# Substitutions in a minibinder against a FAS1 domain-containing protein

The surface that the binder covers on this alphaproteobacterial FAS1 domain-containing protein includes a tyrosine-bearing loop, the short helix and strand that follow it, and parts of the N-terminal segment. All structures and binding outcomes described here are computed predictions, not measurements.

Target sequence: MDRRQFIASTAALVAAPLALTAPARAVTGSQTIVELAAATPDLSTLVTAVQAAGLVDTLSAPGNFTVFAPTNRAFAHLPHGVLDSLLADTDALTNVLTYHVSGDYYPAEALVGQHGVIPTVQGGHIRVNGRNGVHLNGNISVTTADVFASNGVVHIIDGVLLPH

Starting binder, 88 residues: EPETEVAVLEDGPYQVVIYAIRLKDPNERRLNVRIFKNGKMILGFKVDARRVNGRWEYSEEKLRMMRYPPALERLLREALSEAVKQLQ

At the outset, the binder's fourth strand lies along target G103 to Y106, anchored by backbone hydrogen bonds from G44 and K46. Binder K62 forms a salt bridge with target D104, while binder M65 and M66 rest against the stretch from target Q114 to P119. Each candidate carries substitutions in the parent, meaning the best binder so far, and is compared with it.

## The fourth strand and first helix

After F45→L, the binder is predicted to gain affinity over the parent. On the fourth strand, F45 packs against target D104 alone, whereas leucine also reaches Y106. The pose shifts, bringing binder M65 against target H125 and binder M66 against target G116 and V128, though away from Q114. The smaller, branched side chain probably fits beside the tyrosine better than a rigid ring. L45 is carried forward.

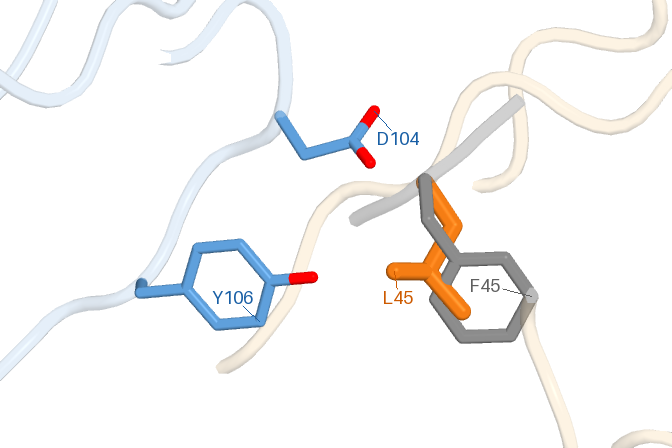
F45→L beside target D104 and Y106, with the old side chain gray, the new one orange and target residues blue. In every panel, a dashed line is a polar contact in that particular model; the description keeps to bonds found in a majority of the models.

With E10→T/M65→Q, the binder is expected to bind less readily. Position 10, on the first strand, has no stable contact either way. In the first helix, glutamine keeps the backbone hydrogen bond and packing with target V117, but loses P119 and trades packing on H125 for a hydrogen bond. Binder M66 also leaves target I118 and V128 as the pose shifts. Lost nonpolar packing is a plausible cause, although neither substitution is tested alone. The parent stays.

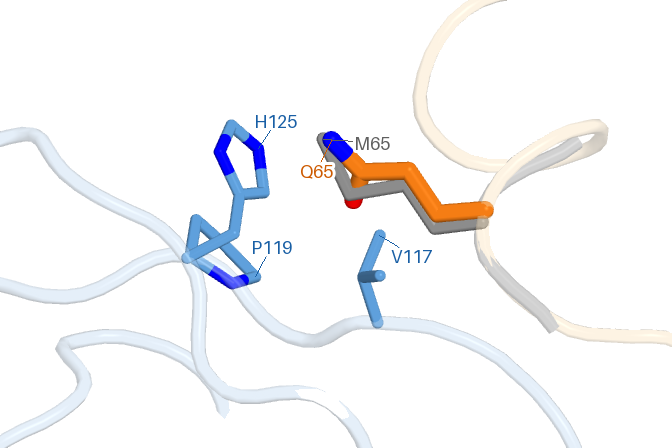
M65→Q with target V117, P119 and H125.

## The first and third strands

If we introduce L9→I/R74→H, predicted binding holds about steady. Neither position, on the first strand and second helix respectively, has a lasting target contact before or after. Binder M66 loses packing on target Y106, I118 and V128 without evident cost, and the parent is retained.

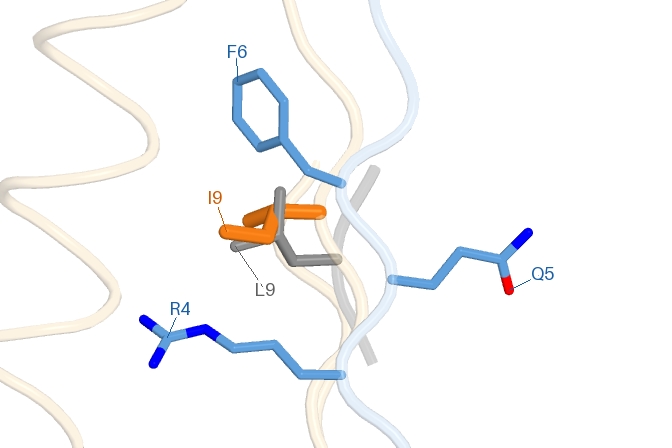
L9→I near target R4, Q5 and F6.

Swapped into the parent, E5→L/R34→D boosts predicted binding. On the first strand, E5 has no stable partner, and leucine only grazes target L20 and A22. On the third, R34 brushes target N64, whereas aspartate packs against target R25 and forms a salt bridge with it. In the shifted pose, binder E3 also pairs with R25, and binder Y19 packs against it. Removing a positive charge may ease the approach of this arginine, but the two contributions cannot be separated. Both substitutions are kept.

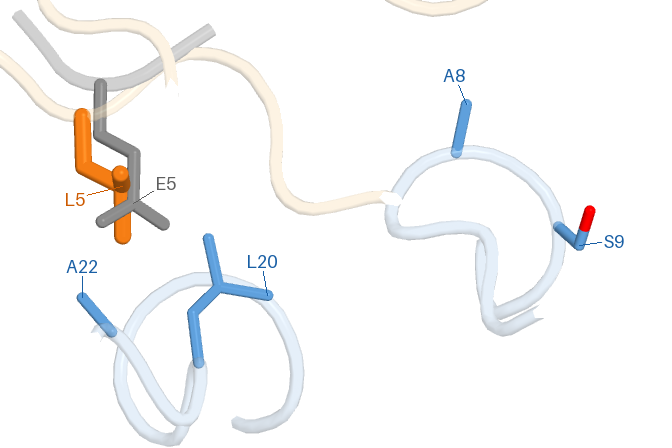
E5→L near target A8, S9, L20 and A22.

## The loop after the first helix

E10→T/M66→F likely leaves complex formation about unaffected. Position 10 again lacks a stable contact. In the loop, phenylalanine keeps methionine's packing on target Y106, Q114 and I118 and adds A110 and V117. The site seems to accept either large hydrophobic residue, with no predicted reward for the wider contact, so the parent stands.

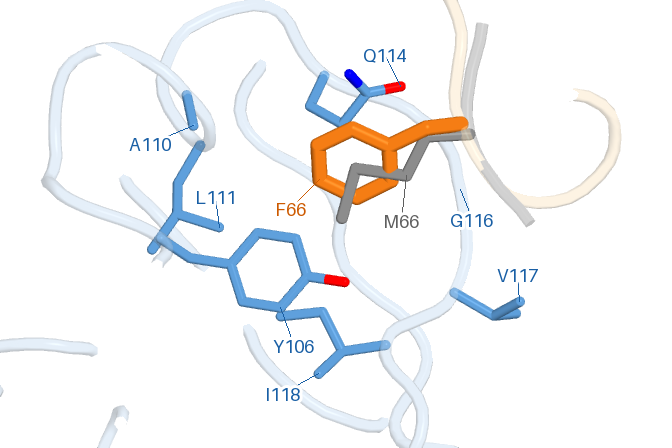
M66→F among target Y106, A110, Q114, V117 and I118.

After R67→D/L75→A/L76→M, the model shows a gain in affinity. The backbone of loop residue R67 hydrogen-bonds to target Q114; D67 instead packs on H115 and bonds to it backbone to backbone. Positions 75 and 76, in the second helix, make no lasting target contact. Elsewhere, binder K37 replaces K40 as the partner of target E109, and binder L45 regains target Y106 as M66 leaves it. The loop may sit better against the target strand, though indirect effects of the helix substitutions are also possible. All three enter the parent.

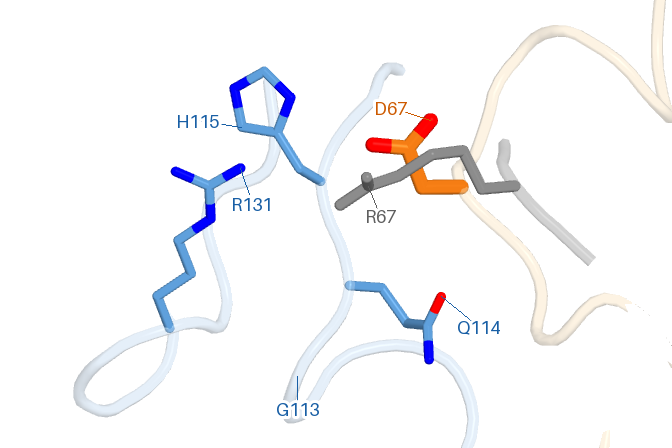
R67→D near target G113, Q114, H115 and R131.

## The tyrosine-bearing target loop

Given L43→A/L45→F/D67→R, the binder is predicted to bind far less readily. On the fourth strand, L43 packs on target Y106, but alanine merely skims Y105, P107 and A110. F45 keeps target D104 and loses Y106, while R67 gives up target H115 for the earlier bond to Q114. The pose shifts as well. Stripping both leucines from Y106 probably contributes, but the loss cannot be assigned to one substitution. The candidate is discarded.

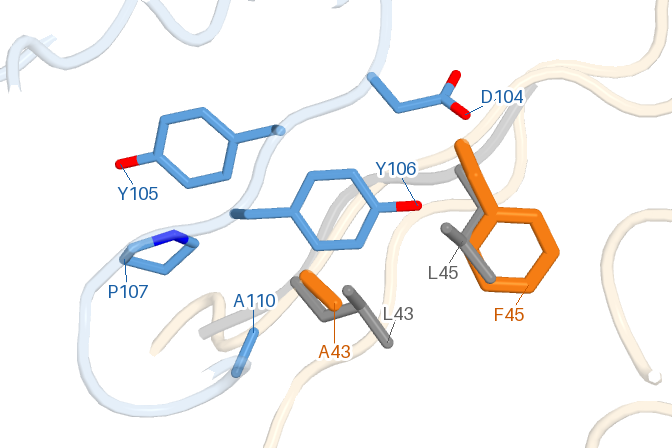
L43→A/L45→F against target D104, Y105, Y106, P107 and A110.

If we introduce L45→R, we see much looser predicted binding. Arginine forms a salt bridge with target D104, but forfeits leucine's packing on D104 and Y106. Binder M66 also loses target V117, and binder K40 takes target E109 back from K37. As the only substitution, this suggests that a charge pair cannot replace a compact hydrophobic contact here. The parent keeps L45.

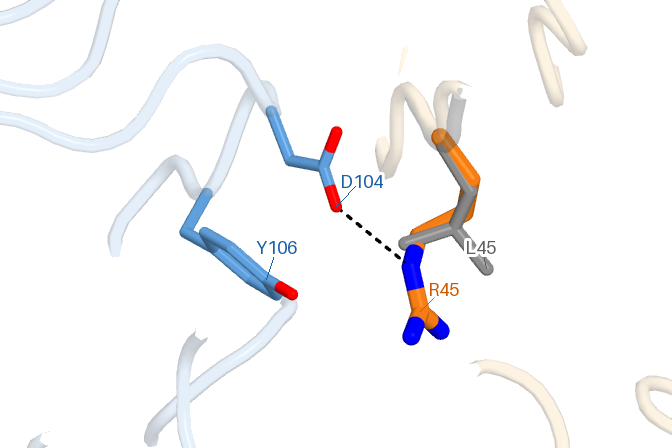
L45→R beside target D104 and Y106.

## Charged contacts around the interface

Swapped into the parent, D11→E does not appreciably alter predicted binding. D11, on the first strand, packs on target R4 and forms a salt bridge with it. The longer glutamate loses both contacts and lies near the like charge of target D2. That bridge therefore appears to contribute little, and the parent is unchanged.

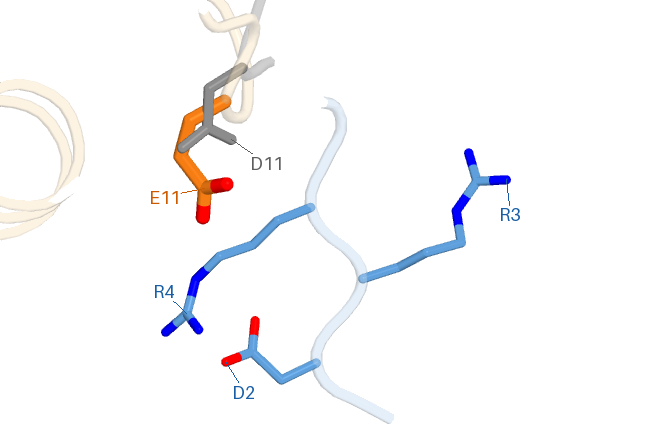
D11→E near target D2, R3 and R4.

K37→R/M66→D/E78→Q likely disfavors complex formation. On the third strand, the salt bridge from K37 to target E109 dwindles to a glancing contact. In the second helix, Q78 loses the bridge to target R4. D66 retains target Q114 and hydrogen-bonds to the backbone of H115, but abandons methionine's packing on G116, V117 and V128. The contacts of binder L45 with target Y106 and of binder D67 with the target H115 backbone also disappear. A short, charged residue plausibly suits the nonpolar site at 66 poorly, although the lost bridges may matter too. None of these substitutions is kept.

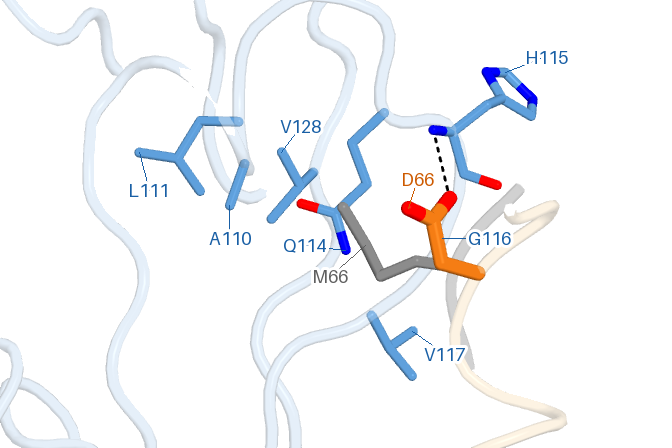
M66→D near target Q114, H115, G116, V117 and V128.

After L45→R/E82→D, the binder shows a large predicted loss in affinity. Here arginine makes only faint contact with target D104 and Y106, where leucine packs on both. In the second helix, D82 loses the marginal contact of E82 with target A8. Since L45→R alone gives a large loss and the same rearrangements elsewhere, it is the probable cause. The parent stays.

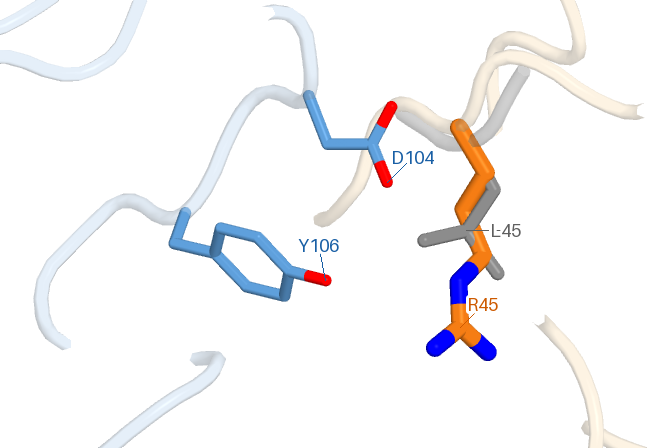
L45→R, in the candidate also carrying E82→D, with target D104 and Y106.

## The target's N-terminal segment

With L5→F, the binder is expected to bind about as before. L5 has no stable contact in the parent, while the ring packs on target V14 and A22. Binder F36 meanwhile loses target P23, so one contact may simply offset another. L5 is retained.

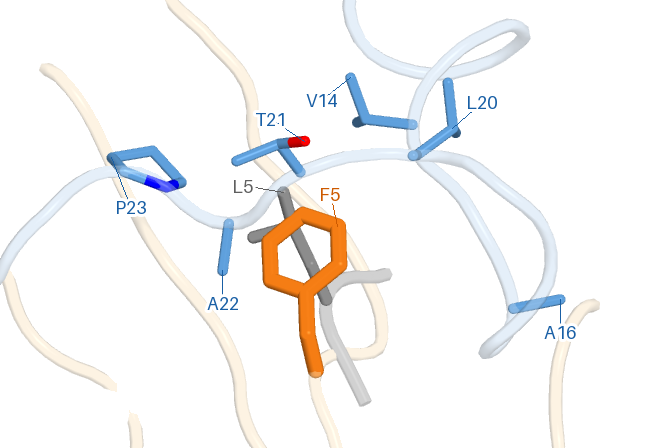
L5→F near target V14, L20, A22 and P23.

If we introduce E3→D, modelled binding remains roughly level. Shortening this side chain in the binder's N-terminal loop removes its salt bridge to target R25, and the pose shifts. The bridge seems dispensable, but the candidate offers no advantage and is not adopted.

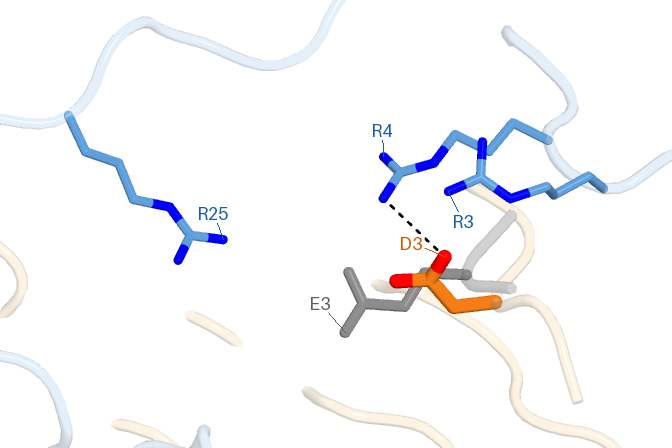
E3→D near target R3, R4 and R25.

Placed in the parent, L5→K/D34→T makes little difference to predicted binding. Lysine brushes target A19 and L20, where leucine has no stable partner. Threonine gives up the salt bridge to target R25 and just reaches A24, and binder E3 loses R25 too as the pose shifts. The earlier gain from E5→L/R34→D may thus owe more to the residues removed than to the bridges formed. The parent stands.

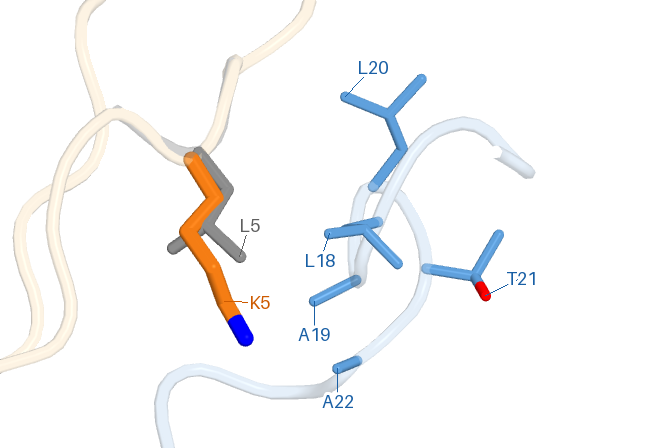
L5→K near target L18, A19, L20, T21 and A22.

L9→F likely has little effect on complex formation. Leucine lightly touches target R4 and I7, whereas phenylalanine packs on A12. This exchange of peripheral partners seems to add nothing, and L9 remains.

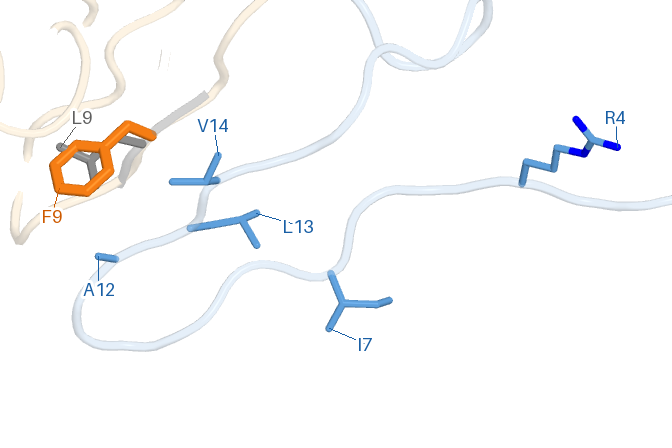
L9→F near target R4, I7, A12, L13 and V14.

After L9→F/E10→D/Y19→A, predicted affinity is about equal to the parent's. In a shifted pose, F9 now packs on target R4 and F6. Position 10 moves its faint contacts from target R4 and I7 to R3 and R4, and A19, on the second strand, loses tyrosine's light touch on target A22 and R25. That F9 finds different partners in different candidates suggests the target segment has no firmly defined position. The parent is kept.

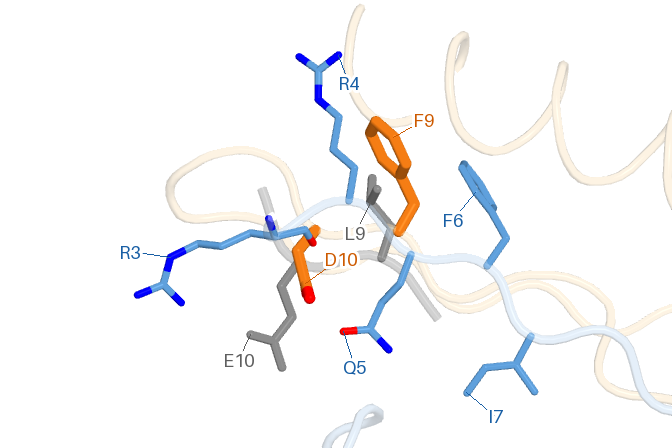
L9→F/E10→D near target R3, R4, Q5, F6 and I7.

With D11→E/Y19→F/P69→T, the binder is predicted to bind much as before. E11 again loses target R4, and F19 packs on target R3 instead of grazing A22 and R25. In the loop, T69 loses proline's slight contact with target Q114. The salt bridges from binder E3 to target R25 and binder K37 to target E109 also lapse without apparent penalty. The parent is not replaced.

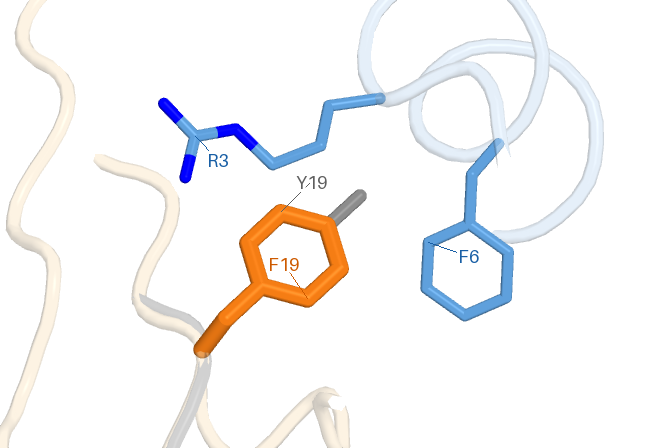
Y19→F near target R3 and F6, with the old binder laid onto the new pose.

## The resulting interface

The best design carries E5→L/R34→D/F45→L/R67→D/L75→A/L76→M. It is predicted to bind far better than the starting binder, and its interface is modelled with confidence.

Final binder: EPETLVAVLEDGPYQVVIYAIRLKDPNERRLNVDIFKNGKMILGLKVDARRVNGRWEYSEEKLRMMDYPPALERAMREALSEAVKQLQ

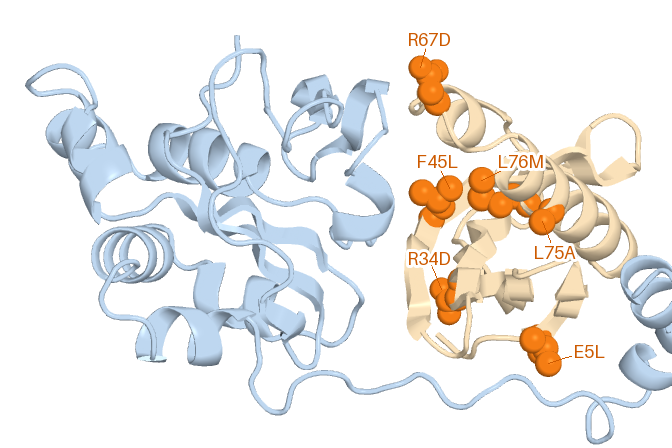
The whole final complex, with the target pale blue, the binder pale orange and side chains that differ from the start as orange spheres.

The predictions favor an interface built on two contacts. The first is the binder's fourth strand, with backbone hydrogen bonds from G44 and K46 to target G103 to Y105, and aliphatic side chains at 43 and 45 against target Y106. The evidence is clearest at 45, where leucine is preferred to phenylalanine and arginine is strongly disfavored. Support for L43 comes only from a combined substitution.

The second is binder residues 65 to 67 along target Q114 to P119. Here the predictions favor methionine at 65, a large hydrophobic residue such as methionine or phenylalanine at 66, and aspartate at 67 with its backbone paired to target H115, though each preference rests on combined substitutions. Binder K62 adds a salt bridge to target D104 whose importance is untested.

Contacts with the target's N-terminal segment appear tolerant: several salt bridges there can be lost, and extra aromatic packing brings no predicted gain. What the predictions chiefly advise against is trading the nonpolar packing at binder positions 43, 45, 65 and 66 for small, polar or charged side chains, even when the replacement offers a new hydrogen bond or salt bridge.